# Mutating a minibinder against ribosomal protein uL18

The target is large ribosomal subunit protein uL18 from Dictyoglomus turgidum.

Target sequence: MIIKRSRKELRRIRHLRIRKKITGTPERPRLAVYKSLRYIYAQIIDDTKGHTLVAASSLEKELRSQLKSTKNIEAAKLVGEVIAKRALEKGIKRVVFDRGGFLYHGKVKALADSARAAGLEF

Starting binder sequence: QVLSEEEREALFERLKEDARKTIGKMYKEAREEEGEEGRRELLEEMEEMIEAAARRRLDNMEALLEALEEEQQ

Here is the predicted structure of the unmutated complex.
Amino acid sequence: MIIKRSRKELRRIRHLRIRKKITGTPERPRLAVYKSLRYIYAQIIDDTKGHTLVAASSLEKELRSQLKSTKNIEAAKLVGEVIAKRALEKGIKRVVFDRGGFLYHGKVKALADSARAAGLEF
Amino acid sequence: QVLSEEEREALFERLKEDARKTIGKMYKEAREEEGEEGRRELLEEMEEMIEAAARRRLDNMEALLEALEEEQQ
Repeated sequence: MIIKRSRKELRRIRHLRIRKKITGTPERPRLAVYKSLRYIYAQIIDDTKGHTLVAASSLEKELRSQLKSTKNIEAAKLVGEVIAKRALEKGIKRVVFDRGGFLYHGKVKALADSARAAGLEF
Repeated sequence: QVLSEEEREALFERLKEDARKTIGKMYKEAREEEGEEGRRELLEEMEEMIEAAARRRLDNMEALLEALEEEQQ
């Protein structure tokens, strides 16, 4: 027997999937973290328009010149501090944190803790 | 299905262009300090980052559009 889900049940499944996604709005944009082999990136995104509002990375000359390594805990802390300060300068105080597919500890946690210490709420 | 395949592709390309405006700017500064081999590595990483960012945003925007369409019905 092939079980077909009703229209109502399909809508509920989609709503559950949407609630599981971490999405940003203009009122609470999404703070996303990405790590490459060499660099750490943070972006604050309005998902209703698909736009980057604020960005920071250990790749940037301004940040890289302050760092011995661009991919360690120290780099993550600096990126977190800088993304938060840039966000606050644009009037962005509240975000939703999106760790991506990365575990919440080590560098990702350090970035988030630093952003909170600098004044972002999440 | 909220977007046709053609609409999804068009949106994806727009999202890549938007991501390139910020991500590409960061890589431009870094490329100025690198030799030829380092620039090639940075370009590859930049494109991966742009595509990853655009893919995540496409998925999120589709979910939001689906939710809005359902609320209107």

Nothing here is measured in a lab: every structure and every outcome is a computed prediction.

## Beside the target's Asp98 and Leu59

The first mutant is R56H, in the binder's second helix. Arg56 forms a salt bridge with the target's Asp98 while sitting close to its positively charged Arg30. Introduced into the starting design, our baseline, R56H produces a predicted loss in binding. His56 hydrogen bonds to the target's Tyr34 and Asp98, but the salt bridge is gone, and binder residues Ala63 and Leu64 each lose a contact. Pairing charges with Asp98 is probably worth more than escaping Arg30.

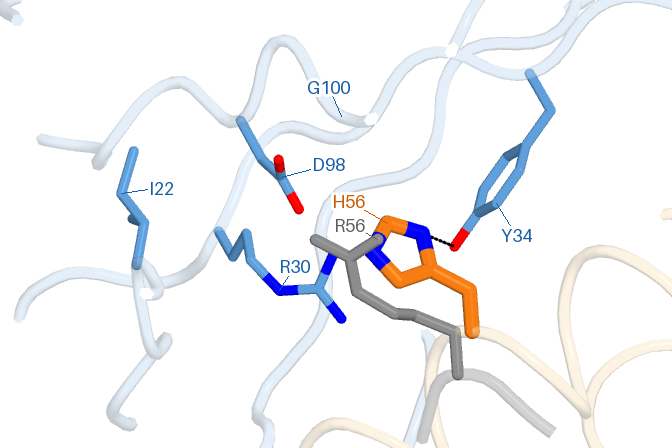
R56H near the target's Arg30, Tyr34 and Asp98, with the old side chain in gray, the new one in orange and target residues in blue. Dashes in these pictures mark polar contacts in a single prediction; only those that persist from model to model count as bonds in the text.

A30Y enlarges a small residue in the first helix that rests against the target's Leu59. Here, predicted binding worsens. Tyr30 keeps that contact, reaches the target's Arg64 and hydrogen bonds to its Tyr39, while the binder's distant Ala63 leaves the target's Lys21. The local contacts look good, so they don't explain the loss, though a bulky ring may disturb how the binder sits.

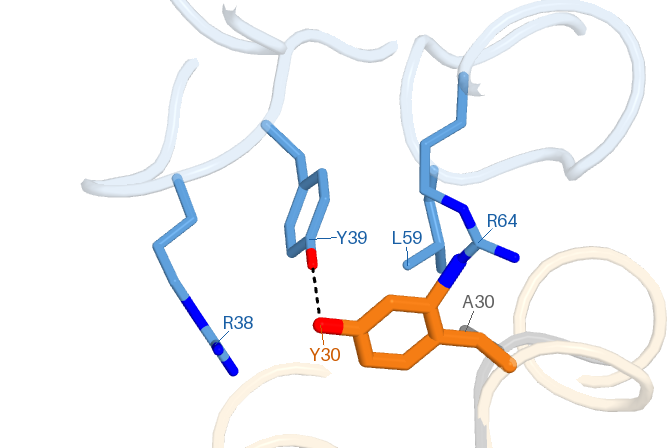
A30Y with the target's Tyr39, Leu59 and Arg64.

## Along the target's Gly50 and His51

L15N puts a polar amide in place of a first-helix leucine that lies against the target's Gly50. For this variant, the computed strength of binding shrinks. Asn15 only grazes Gly50, and the binder's Asn60 and Met61 lose contacts too. Glycine has no side chain, so a neighbor likely needs some reach and a nonpolar surface to cover it.

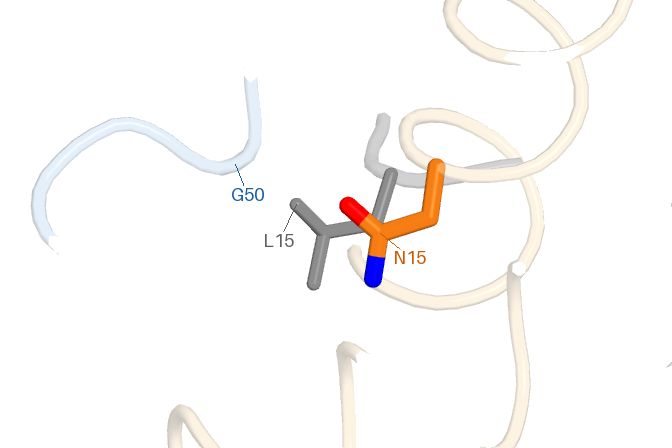
L15N next to the target's Gly50.

D18E+E66R changes both helices. The binder's Asp18 leans on the target's His51 and hydrogen bonds to it, while Glu66 merely brushes the target's Arg14. Our calculations indicate that the pair is about neutral toward complex formation, and it is not kept. Glu18 still touches His51 without the hydrogen bond, and Arg66 finds no lasting partner. Either both mutations matter little here or their effects cancel.

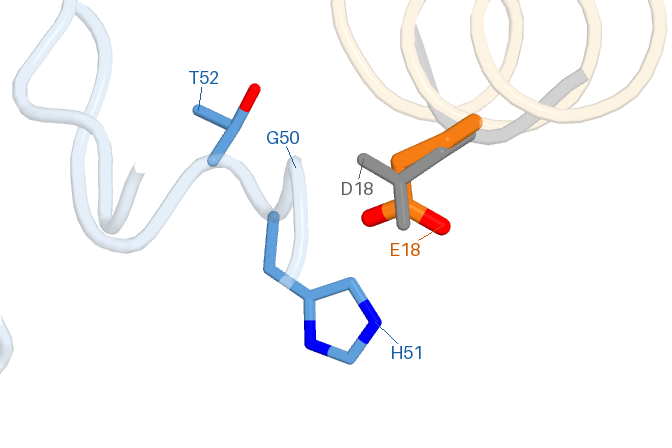
D18E beside the target's Gly50, His51 and Thr52.

D18S shortens the same His51 partner and removes its charge. For D18S, predicted binding to the target is lower. Ser18 makes only glancing contact with the target's Gly50 and His51, and the hydrogen bond disappears. Serine is probably too short to stay engaged with this edge.

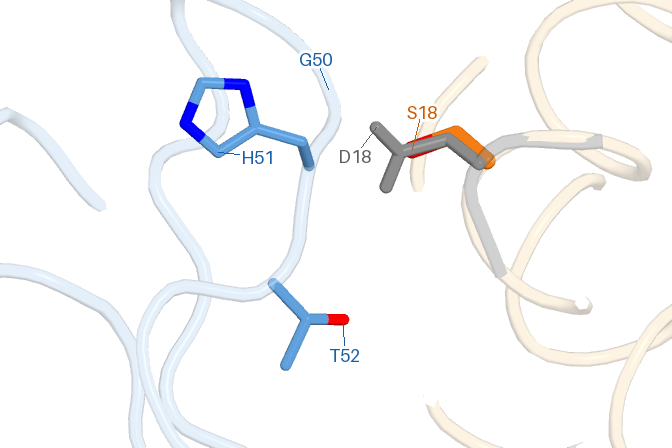
D18S beside the target's Gly50, His51 and Thr52.

## The glutamates of the second helix

E41H+E45A replaces two binder acids a turn apart. Glu41 forms a salt bridge with the target's Arg38, and Glu45 hydrogen bonds to its Ser36 and Tyr41. The double mutation is a large predicted loss for binding. No reliable placement of the binder emerges, so there are no new contacts to read. Stripping both polar links may leave this end unanchored, but neither mutation can be blamed alone.

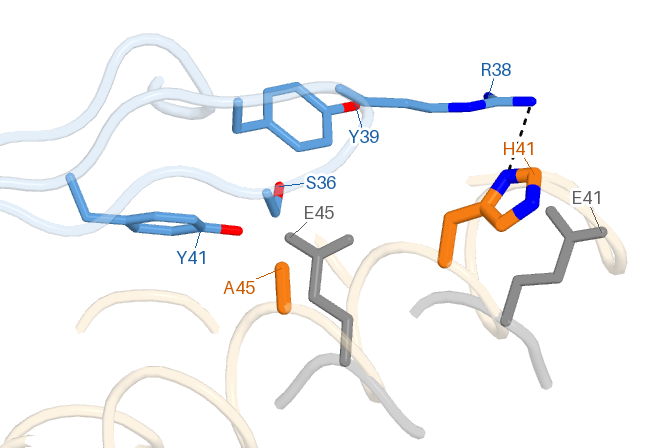
E41H+E45A with the target's Ser36, Arg38, Tyr39 and Tyr41.

In A53R+E70M, the binder's Ala53 starts out just within reach of the target's Gln43, and Glu70 pairs with the target's Arg14. Introduced into the baseline, these mutations produce a steep drop in predicted binding. The complex has no well-defined arrangement. A long, charged arginine might crowd the middle of the interface, although the removal of Glu70's charge could also contribute.

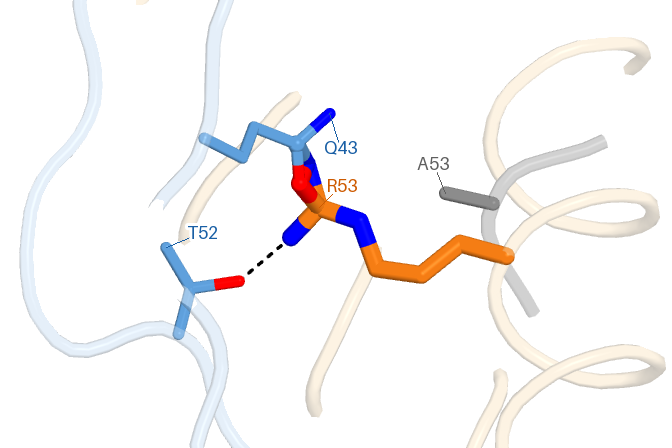
A53R near the target's Gln43 and Thr52.

E41Q neutralizes the binder's partner for the target's Arg38 while preserving its shape. With this mutation, predicted binding holds, and the baseline stays as it is. Gln41 hardly meets Arg38, and a few distant contacts rearrange, with the binder's Glu70 gaining a salt bridge to the target's Arg19. The Arg38 bridge looks dispensable. That casts suspicion on E45A in the earlier pair, though histidine at position 41 could be harmful in its own right.

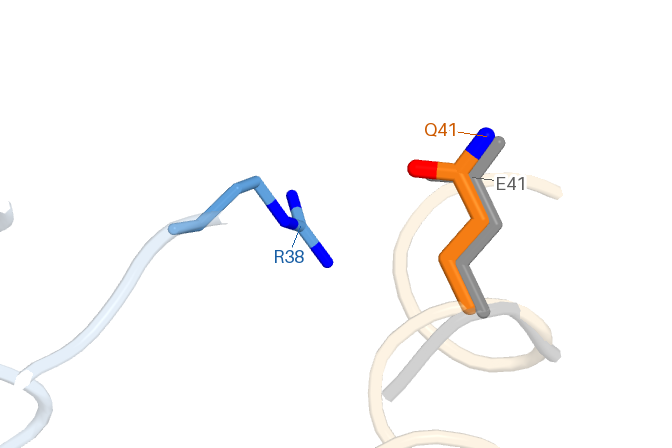
E41Q next to the target's Arg38.

## The first helix against the target's Leu59 and Tyr41

A30L offers the target's Leu59 a larger nonpolar neighbor than the binder's alanine. For this variant, the modelled strength of binding persists, and the mutation is not adopted. Leu30 touches the target's Tyr39 as well as Leu59, and the binder's Met26 also reaches Leu59. There seems to be room for a flexible aliphatic side chain, but no reward for filling it.

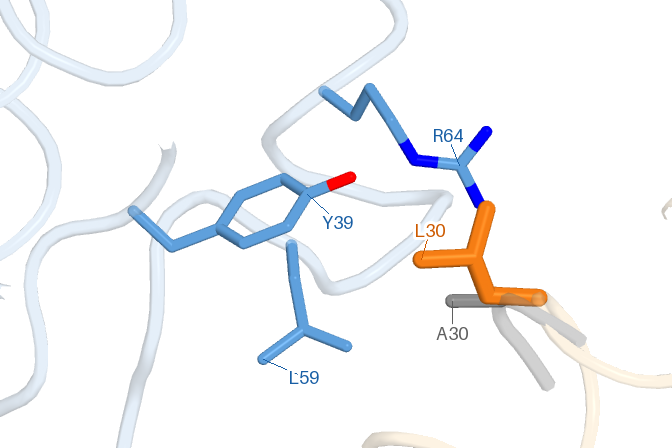
A30L with the target's Tyr39, Leu59 and Arg64.

Y27H swaps one ring for another. The binder's Tyr27 sits against the target's Tyr41 and Leu59 and hydrogen bonds to Tyr41. Our calculations indicate that Y27H favors complex formation, and it becomes the baseline. His27 preserves all of those interactions, while the binder's Glu45 now nestles against Tyr41 and Ala63 leaves the target's Lys21. The contacts change too little for a firm explanation, but the smaller ring may do the same job with less crowding.

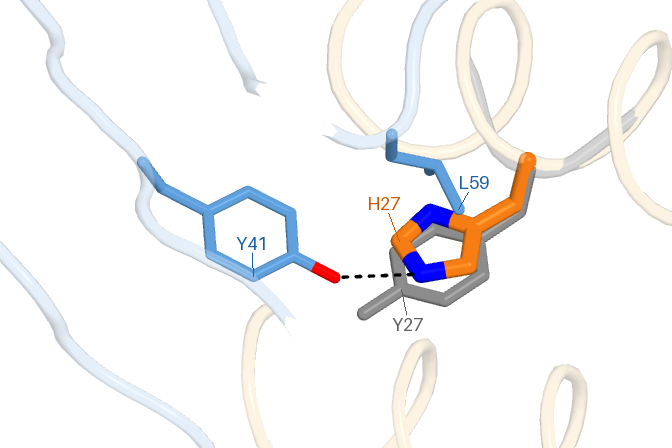
Y27H against the target's Tyr41 and Leu59.

H27N shrinks that residue again, replacing the ring that touches the target's Tyr41 and Leu59 with an amide. For H27N, predicted binding is far lower. The binder no longer takes up a dependable position. Asparagine can mimic some of histidine's hydrogen bonding, so the likely missing ingredient is the flat aromatic surface that histidine and tyrosine share.

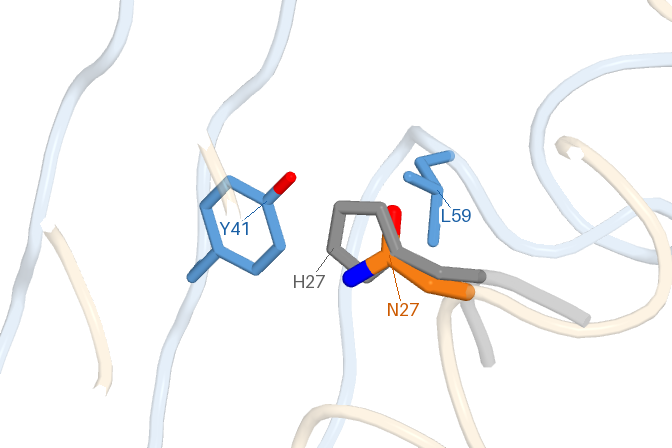
H27N against the target's Tyr41 and Leu59.

## Around the target's Arg30, Tyr34 and Thr52

R57N+E70K alters two second-helix residues. The binder's Arg57 hydrogen bonds to the target's Gln43, Thr52 and Gly50 backbone and lies against Ile45, whereas Glu70 has no consistent partner in the current baseline. The pair is a predicted gain for binding and is carried forward alongside Y27H.

Asn57 keeps the Ile45 contact and hydrogen bonds to the target's Arg30, while Lys70 remains unpaired. The binder shifts, bringing its Asp18 into hydrogen bonds with the target's Thr52, and its Thr22 and Met26 onto Ala55. Withdrawing the long arginine may let the first helix settle against this strand. That is a plausible reading, but neither mutation is tested alone.

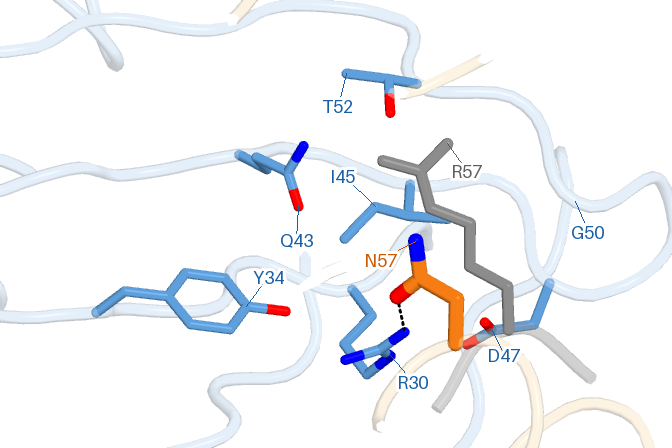
R57N among the target's Arg30, Gln43, Ile45, Gly50 and Thr52.

N57E places a negative charge where the binder's Asn57 meets the target's Arg30 and Ile45. Introduced into the new baseline, it produces a large loss in computed binding. No trustworthy complex remains to show why. A salt bridge with Arg30 looks attractive on paper, but a carboxylate may be costly to bury beside the nonpolar Ile45.

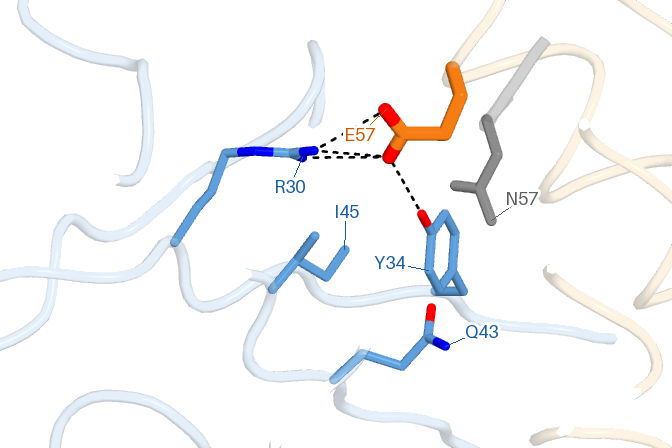
N57E near the target's Arg30, Tyr34, Gln43 and Ile45.

D18E+R56H revisits two positions in the shifted complex. The binder's Asp18 now touches the target's His51 and hydrogen bonds to both the side chain and backbone of Thr52. Arg56 pairs with the target's Asp98, lies on Tyr34 and hydrogen bonds to the Val33 backbone. With both mutated, predicted binding worsens. Glu18 retains only the His51 contact, and His56 hydrogen bonds to Tyr34 and Asp98 but gives up the salt bridge and backbone bond. The result echoes R56H alone, though either mutation could be contributing.

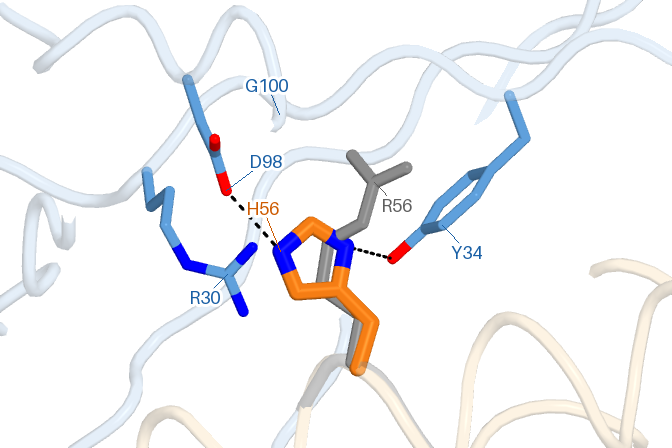
R56H near the target's Arg30, Tyr34 and Asp98, with the old binder laid onto the new pose.

A53V adds two methyl groups to a binder alanine that now rests on the target's Tyr34. For this variant, predicted binding is essentially unchanged, so alanine stays. Val53 touches the target's Gln43 as well as Tyr34, while the binder's Glu71 loses contact with the target's Arg12. The site appears to accept a little extra nonpolar bulk without needing it.

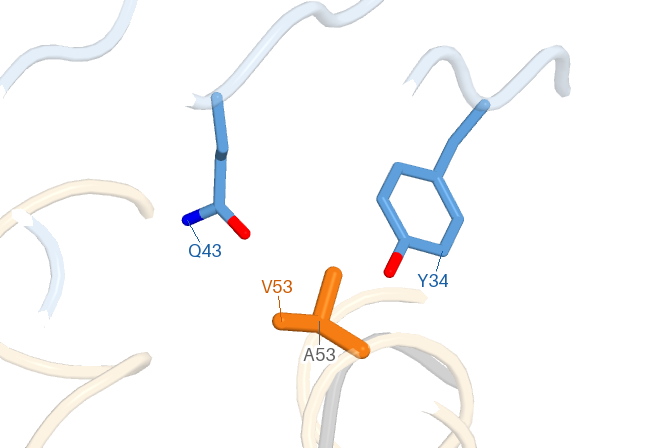
A53V with the target's Tyr34 and Gln43.

## The target's loops and strand edge

A30Y is now tried in the shifted complex, where the binder's Ala30 still contacts the target's Leu59. Our calculations indicate that it disfavors complex formation. Tyr30 again hydrogen bonds to the target's Tyr39 and reaches Arg64. However, the binder's Glu45 trades its hydrogen bond to Tyr41 for a salt bridge with Arg38, its Met49 leaves Tyr34, and its Arg56 releases the Val33 backbone. The ring seems to win peripheral contacts at the expense of central ones.

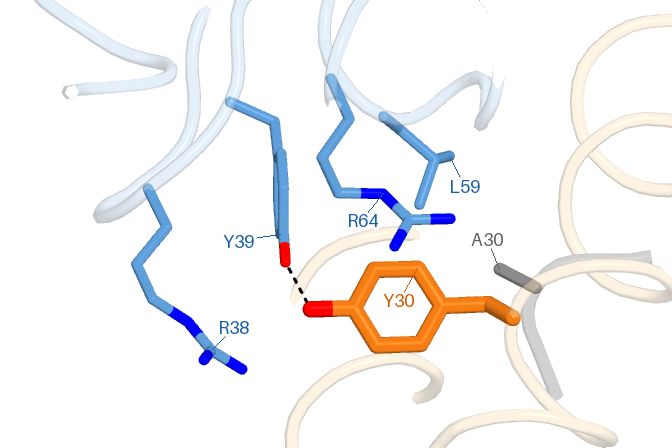
A30Y with the target's Arg38, Tyr39, Leu59 and Arg64.

A30W+N60E combines a still larger ring beside the target's Leu59 with a change to the binder's Asn60, which sits against the target's Arg30 and Asp47. For this pair, modelled binding is lower. Trp30 hydrogen bonds to the Leu59 backbone and reaches the target's Lys61 and Arg64, but the binder's His27 loses its hold on Tyr41 and Leu59. Glu60 hydrogen bonds to the target's Thr23 while facing the like charge of Asp47. Both the displaced histidine and the repulsion are plausible causes.

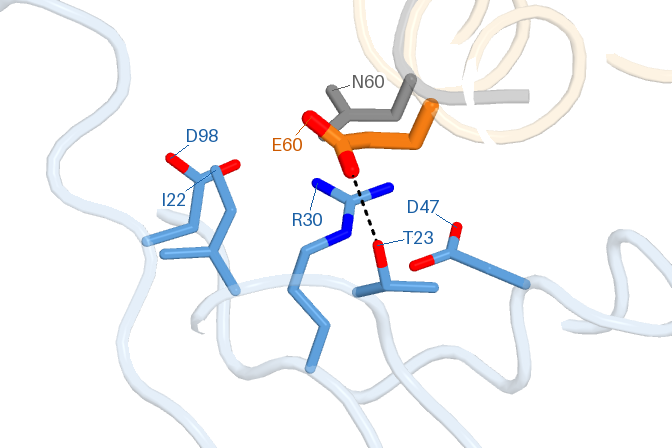
N60E among the target's Ile22, Thr23, Arg30 and Asp47.

T22I+N60R changes the binder's Thr22, which rests on the target's Ala55, and gives Asn60, beside Arg30 and Asp47, a positive replacement. The pair is predicted to be binding-neutral and is left behind. Ile22 in the binder contacts the target's Thr52 instead. Arg60 forms a salt bridge with the target's Asp98 and hydrogen bonds to the backbone of the target's own Ile22, and the binder's Asp59 pairs with Lys21. But Arg60 also sits near the positive Arg30, so gains and costs may balance.

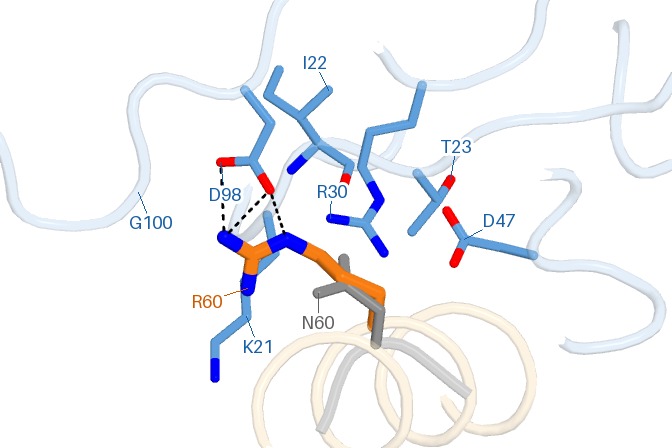
N60R among the target's Lys21, Ile22, Thr23, Arg30 and Asp98.

D18E on its own lengthens the binder acid that touches the target's His51 and hydrogen bonds to Thr52. Introduced into the baseline, it produces a predicted loss in binding. Glu18 keeps the His51 contact but loses the Thr52 bonds, and the binder's Arg56 lets go of the Val33 backbone. One extra methylene probably carries the carboxylate past its partners. The same mutation may have been tolerated alongside E66R because Asp18 had no bonds to Thr52 before the shift.

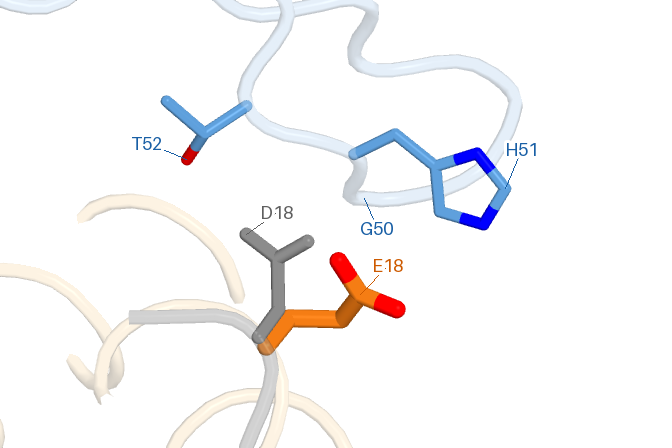
D18E beside the target's Gly50, His51 and Thr52.

## The whole interface

The best design is Y27H+R57N+E70K. It is predicted to bind far better than the starting design, with a confidently modelled interface.

Final binder sequence: QVLSEEEREALFERLKEDARKTIGKMHKEAREEEGEEGRRELLEEMEEMIEAAARRNLDNMEALLEALEKEQQ

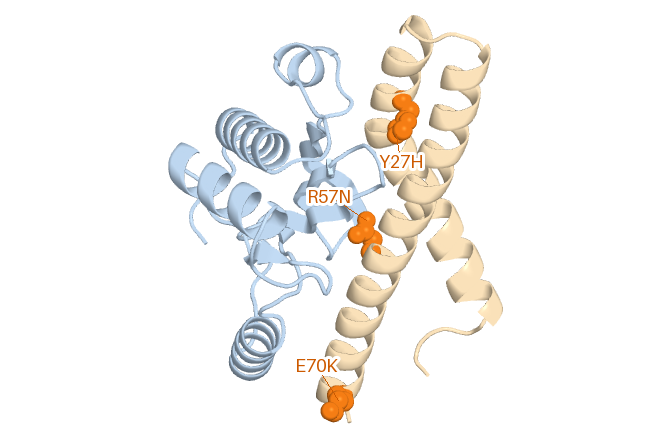
The final complex, with the target in pale blue, the binder in pale orange and the side chains that differ from the start as orange spheres.

On the binder's first helix, the predictions favor a nonpolar Leu15 over the target's Gly50, an aspartate at 18 to engage His51 and Thr52, and a compact aromatic histidine at 27 against Tyr41 and Leu59. Position 30 does well with alanine or leucine. The binder's Met26, which spans the target's Ala55 to Ser57, and Glu33, which pairs with Lys61 and Arg64, also contribute contacts but are never mutated.

On the second helix, they favor arginine at 56 for the target's Asp98, a small nonpolar residue at 53 over Tyr34, and a short, neutral asparagine at 57 between Arg30 and Ile45, tested together with Lys70. The binder's Glu45 looks worth keeping for its bonds to the target's Ser36 and Tyr41, while the charge on its Glu41 appears optional.

The predictions argue against large rings at binder position 30, asparagine at 15 or 27, serine or glutamate at 18, histidine at 56 and glutamate at 57. Arginine at 53 and glutamate at 60 are suspect, though seen only in double mutants. Across this surface, the predictions favor side chains sized to preserve the central contacts over larger ones that simply touch more of the target.